User: The target is a ferritin-like domain protein: MAEDRRSLFVTGLRNAHAMENQAISIIKPQLSRIENYPQVARRLEQHLQETEVQLKRLEDILASLDEDHSTIKDWMLSAGGSMAAISHAMAGDEILKNSFANQAFENYEIAAYNSLMVMAEMGGFQGATSGLQQNLAEEENMAQWLKDNLREVTMEFVSRQEAGESAKV

The starting binder is a nanobody, numbered sequentially along its chain: QVQLQESGGGLVQAGGSLRLSCAVSGITFSKYEMYWYRQAPGKQRELVAIISTDGSTWYADSAKGRFTISRDNTKNTVYLQMDNLKPEDTAVYYCNAGTISKDYWGQGTQVTVSS

Structure prediction before any mutation:
Amino acid sequence: MAEDRRSLFVTGLRNAHAMENQAISIIKPQLSRIENYPQVARRLEQHLQETEVQLKRLEDILASLDEDHSTIKDWMLSAGGSMAAISHAMAGDEILKNSFANQAFENYEIAAYNSLMVMAEMGGFQGATSGLQQNLAEEENMAQWLKDNLREVTMEFVSRQEAGESAKV
Amino acid sequence: QVQLQESGGGLVQAGGSLRLSCAVSGITFSKYEMYWYRQAPGKQRELVAIISTDGSTWYADSAKGRFTISRDNTKNTVYLQMDNLKPEDTAVYYCNAGTISKDYWGQGTQVTVSS
């Protein structure tokens, strides 16, 4: 029983580590293309830095359990998360579709951390709780920012389209 | 015409403190998120700190525990208190005000931290 709970928690941590590597692969291409939405670019820059720290927190938790992350799982989640490879660069409304995809991925991450928090509680892994809570809070804040700012991004996109300006990114 | 003017930079010994200020005019300051960036010679510009319109803050890992961003909406000014400065903090520091579609930068203020 205790060994099963530990094994499930470790698997969940490795999957979360792969998930955060996938988040980086989603954010970096978007950031390199944004030209007309500077505050979106800044929030992505902020979140990229947060994601790098989140990876370190996960690695520290795994190390505290005498484990490491799995490169095979990281690769499979990155490949299985084809959303990271799915680029909206061909879409005329790329900034909007990226916003939608980012919102979806953040909510996936929130769910994953909530599940990990339950596993930590059930397994008695109190030493992991602080790092997981910090990761969760950062994902919740990013999801809220995306939700709160979609109206302005949409208005700017429509306005630039009506003016015949570059609106895509 | 929007203006962002940084001040408070200078030469300081390692372990010392500086307080940067950025005075903003030409916009409704309370509606803008405010940012501090820095750029060391030969390096890419990096985000250091954010203060949102509601006063919430965020710090790059390199600044946490040493730097404090604050804002005074009555003076249209954002501040960066920098404590326990290290030689690697040497850079030109820029303030920035942004909305989704607007992006305003100051001219920068030099911070030099000597050993």

Reply: Every structure, gain and loss described here is a computational estimate rather than a measurement.

User: Describe how the Gly98Arg variant binds compared with the starting design.

Reply: Gly98, in the binder's CDR3 loop, only grazes the target's Gln39. The variant is predicted to bind more weakly, so the starting sequence remains the working design. No reliable bound structure emerges, but a long, positive side chain may fit poorly near the target's Arg42.

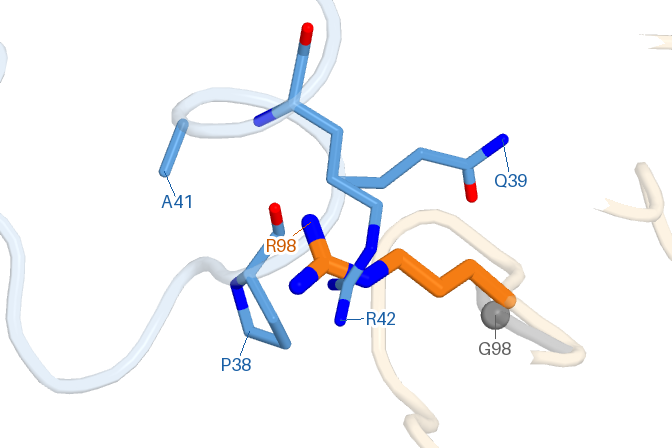
Gly98Arg overlaid on the earlier pose near target Pro38, Gln39, Ala41 and Arg42, with the old side chain gray, the new one orange and target residues blue. Here and below, any dashes link polar atoms that lie close in one sampled model; the description keeps to bonds found in a majority of the models.

User: I'm thinking about Ser101Asp for the binder. Is it worth it?

Reply: Ser101 in CDR3 rests against the target's Glu156. Probably not; binding is predicted to fall. The variant's placement is uncertain, though repulsion between two carboxylates is a plausible contributor.

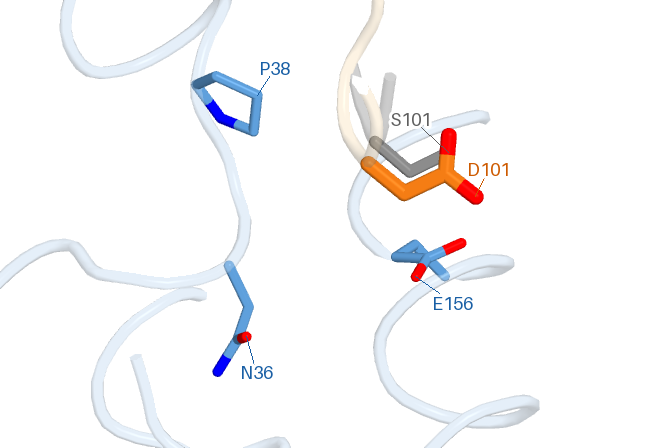
Ser101Asp overlaid on the earlier pose near target Asn36, Pro38 and Glu156.

User: Should I expect Tyr35Glu to boost binding?

Reply: Tyr35 in CDR1 hydrogen-bonds to the target's Gln39 and lies against its Arg42. Expect a decline, with no dependable model of the new contacts. Glutamate can attract arginine, but that apparently does not replace the broad surface of an aromatic ring.

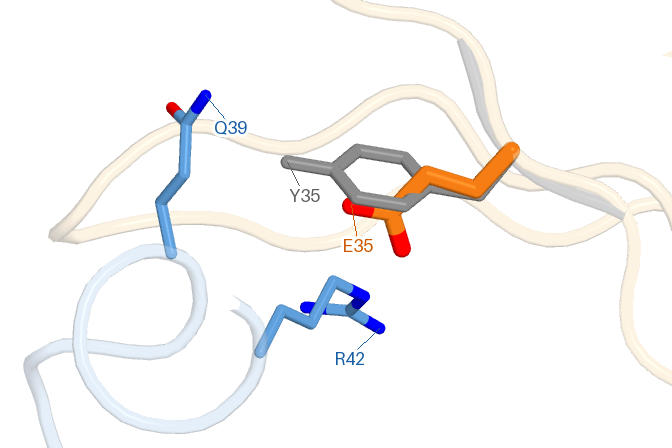
Tyr35Glu overlaid on the earlier pose near target Gln39 and Arg42.

User: How does Ile100Leu compare with the working design?

Reply: Ile100 in CDR3 nestles among the target's Trp145, Asn149, Glu152 and Val153, and makes a backbone hydrogen bond to its Gln39. Predicted binding is weaker, and the variant has no clear docking position. Leucine is similarly hydrophobic but branches farther from the backbone, which suggests that shape matters here.

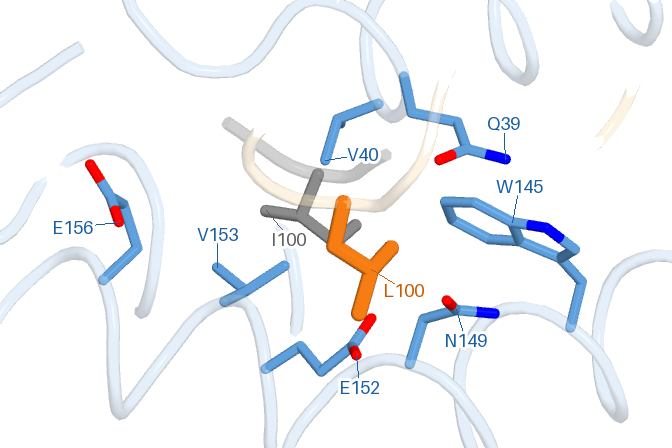
Ile100Leu overlaid on the earlier pose near target Gln39, Trp145, Asn149, Glu152 and Val153.

User: Is Glu33Ser worth making?

Reply: Glu33 in CDR1 hydrogen-bonds to the target's Gln39. Probably not, as a loss of binding is predicted. The new contacts are unresolved, but serine may be too short to reach that glutamine.

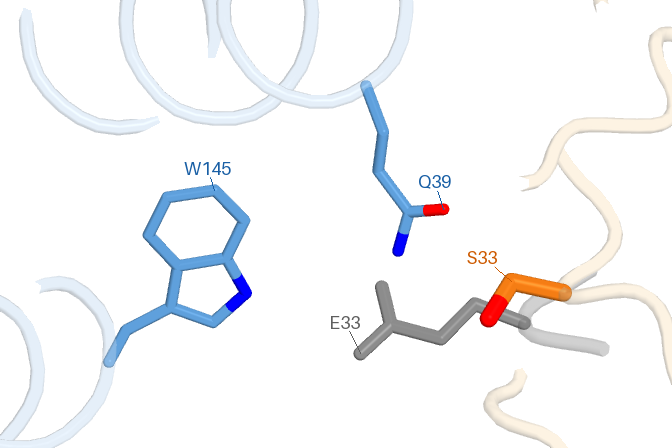
Glu33Ser with target Gln39 and Trp145.

User: Should I expect a boost from Asp103Ser?

Reply: Asp103 in CDR3 touches the target's Pro38 and forms a salt bridge with its Arg42. No, expect binding to drop. The complex cannot be modelled reliably, but neutral serine cannot form that salt bridge, which is the likely cost.

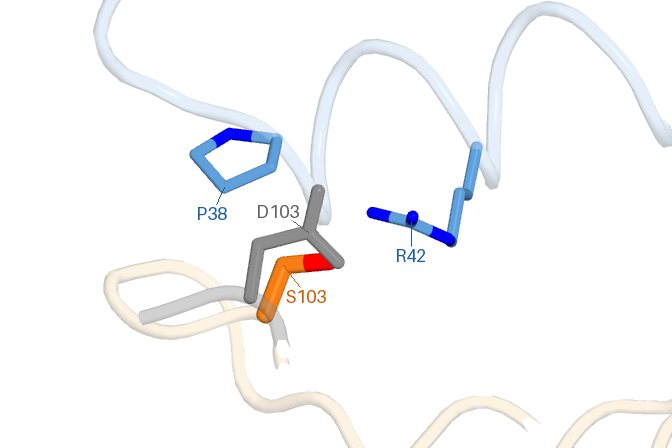
Asp103Ser overlaid on the earlier pose near target Pro38 and Arg42.

User: Describe how Asn96Pro binds relative to the working design.

Reply: Asn96 in CDR3 hydrogen-bonds to the target's Arg42. The variant is computed to bind more weakly, without a trustworthy bound arrangement. Proline lacks the polar side chain and restricts the backbone, so it may also distort the base of the loop.

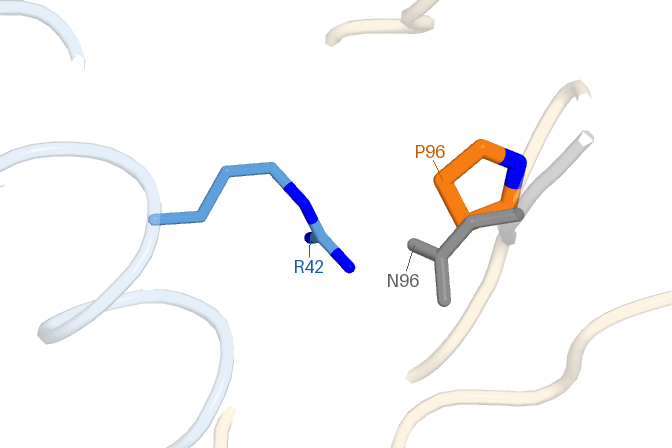
Asn96Pro with target Arg42.

User: What about Asn96Asp? Worth it?

Reply: This replaces the same amide, the one bonded to the target's Arg42. Probably not; predicted binding falls, and the binder's position is unclear. An acid of similar size looks like a natural partner for arginine, so the contacts do not explain this result.

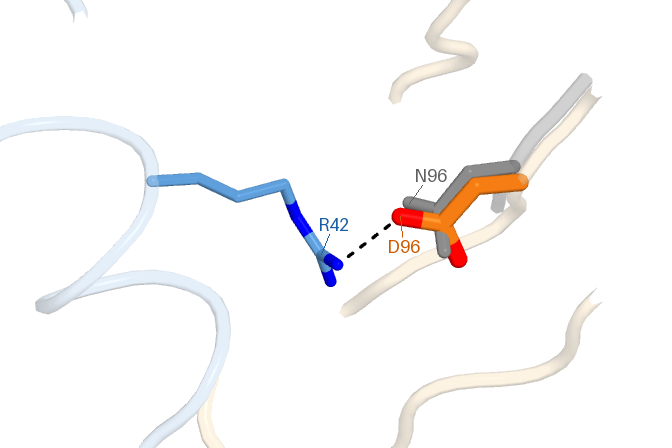
Asn96Asp with target Arg42.

User: Is Ser101Thr likely to boost binding?

Reply: The binder's Ser101 sits against the target's Glu156. No, a decline is expected, and no convincing complex emerges. Threonine keeps the hydroxyl and adds a methyl group. Together with the aspartate trial, this suggests there is little room beyond serine.

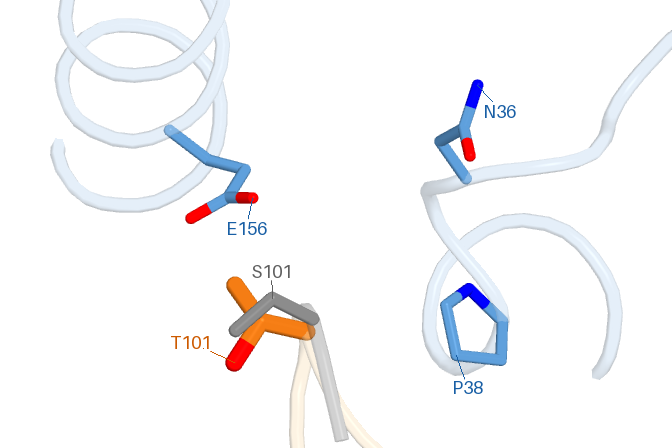
Ser101Thr with target Asn36, Pro38 and Glu156.

User: How does the Ile100Val variant bind compared with the working design?

Reply: The binder's Ile100 fills the target patch around Trp145 and Val153. The variant is predicted to bind less tightly, with its contacts left uncertain. Valine keeps the branching but is one carbon smaller, so it may underfill the patch.

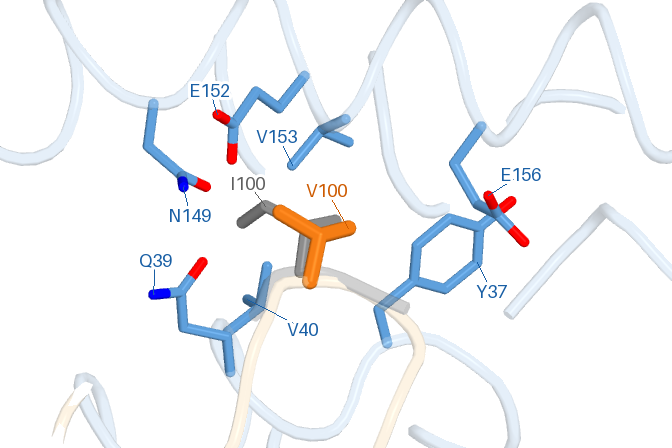
Ile100Val with target Gln39, Asn149, Glu152 and Val153.

User: I'm considering Asp103Glu. Is it worthwhile?

Reply: The binder's Asp103 pairs with the target's Arg42 and leans on its Pro38. Probably, yes: a large gain in binding is predicted, and this becomes the working design. Glu103 keeps both the salt bridge and the proline contact, so new partners do not explain the gain. Its extra methylene may let the charges meet with less strain.

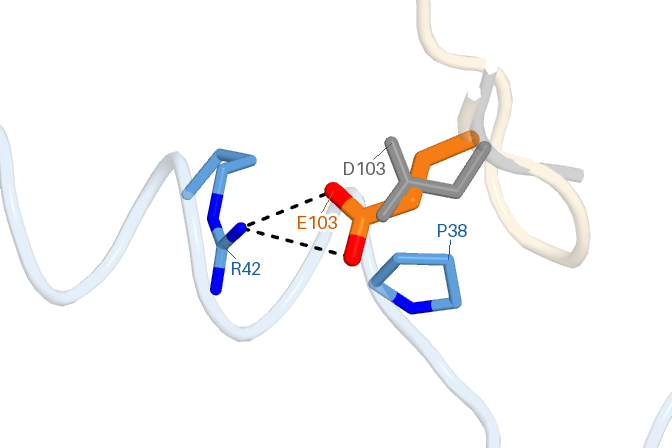
Asp103Glu with target Pro38 and Arg42.

User: With Glu103 in place, should I expect Ile50Met to boost binding?

Reply: Ile50 in CDR2 presses against the target's Gln46. No, expect a steep decline, so the working design keeps isoleucine. The variant cannot be placed with confidence, but longer, more flexible methionine may offer a less snug surface.

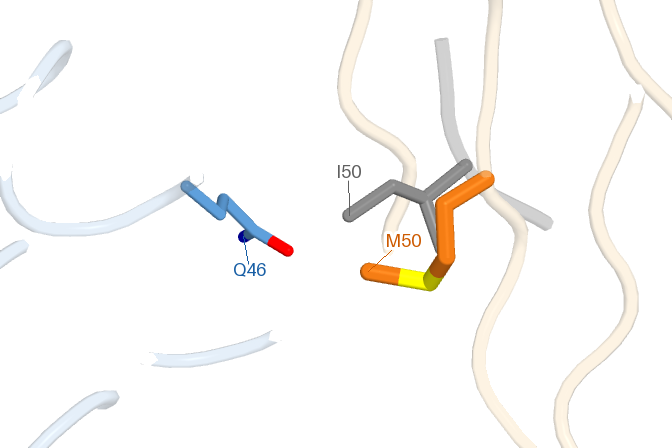
Ile50Met with target Gln46.

User: Describe how Ile100Ser compares with the working design.

Reply: The binder's Ile100 supplies nonpolar bulk against the target's Trp145 and Val153. Predicted binding is far weaker, with no settled binding mode. Small, polar serine probably gives up most of that packing, consistent with a site that suits isoleucine's particular shape.

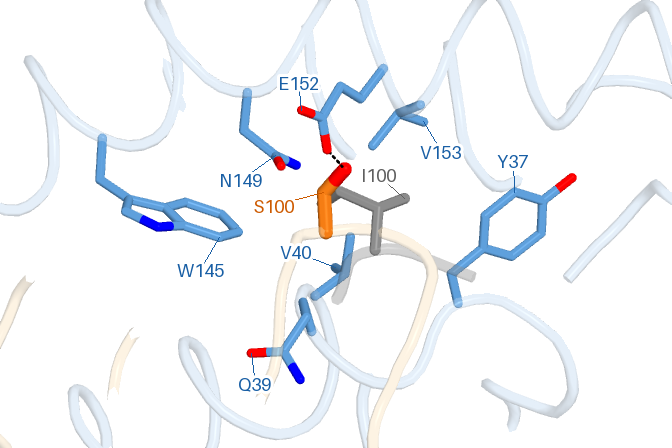
Ile100Ser with target Gln39, Trp145, Asn149, Glu152 and Val153.

User: Would Gly98Asp be worth it?

Reply: The binder's Gly98 makes only glancing contact with the target's Gln39. Probably not; binding is predicted to fall sharply, and the new contacts are undetermined. Since both arginine and aspartate fare badly, the position may not accommodate bulk or charge.

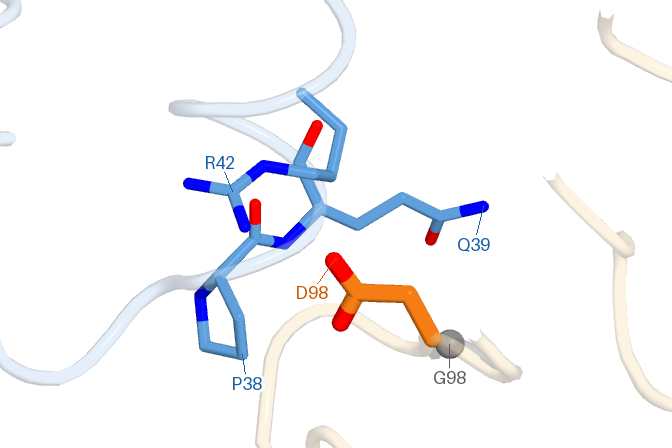
Gly98Asp overlaid on the earlier pose near target Pro38, Gln39 and Arg42.

User: Should I expect Gly98Ala to boost binding?

Reply: This mutation replaces the same glycine at the edge of the target's Gln39. Yes, a large boost is predicted, and Ala98 joins Glu103 in the working design. Alanine just brushes the target's Gln39 and Arg42, which hardly explains so large an effect. Its methyl group may steady the loop while remaining small enough to fit.

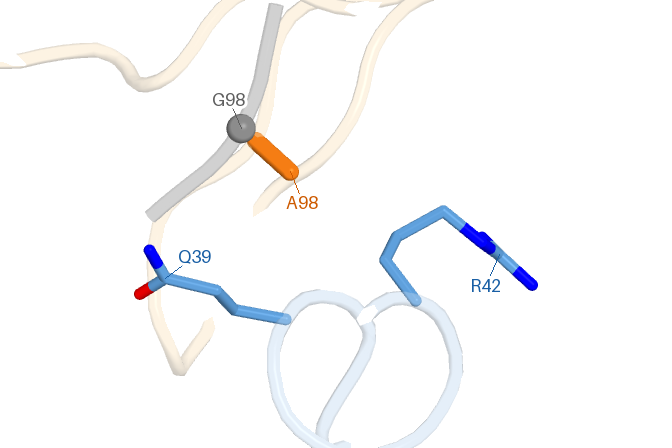
Gly98Ala with target Gln39 and Arg42.

User: How does Thr99His bind compared with that working design?

Reply: Thr99 in CDR3 shares a backbone-to-backbone hydrogen bond with the target's Gln39. The variant is predicted to bind far more weakly and is not kept. No reliable structure shows why, but replacing branched threonine with a larger ring could shift the backbone out of bonding position.

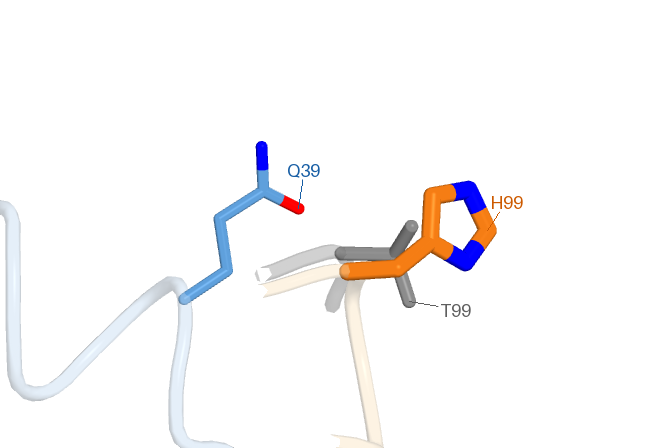
Thr99His with target Gln39.

User: Which design is best overall?

Reply: Gly98Ala/Asp103Glu is predicted to bind far better than the start, and its interface is modelled with confidence. Its sequence is: QVQLQESGGGLVQAGGSLRLSCAVSGITFSKYEMYWYRQAPGKQRELVAIISTDGSTWYADSAKGRFTISRDNTKNTVYLQMDNLKPEDTAVYYCNAATISKEYWGQGTQVTVSS

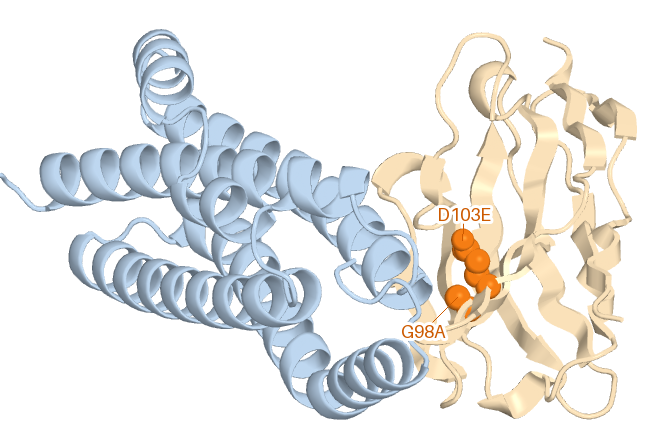
The whole final complex, with the target pale blue, the binder pale orange and the Gly98Ala/Asp103Glu side chains as orange spheres.

User: What does this target want from a binder?

Reply: The predictions favor a close fit around the target's Pro38, Gln39 and Arg42. On the binder, that means an acid at 103, preferably glutamate, a small, uncharged alanine at 98, and Tyr35's ring against the arginine. Binder Glu33 and backbone bonds from Thr99 and Ile100 hold the glutamine. Isoleucine is the preferred shape against the target's Trp145 and Val153, as is a small serine at binder position 101 beside the target's Glu156.

Farther along the target's helix, binder Ile50 meets Gln46, while binder Tyr37, Leu47 and Trp58 cover the target's Glu45, Gln46, Gln49 and Glu50, although no trial probes those three binder residues. Binder Asn96 is also favored over the replacements tried, even though its hydrogen bond is absent from the final model.

The predictions argue against bulk or charge at binder position 98, larger side chains at 99 and 101, reshaping the isoleucines at 50 and 100, and removing the acids at 33 and 103. They also discourage adding acids at 35 or 96 merely because the target's Arg42 is close.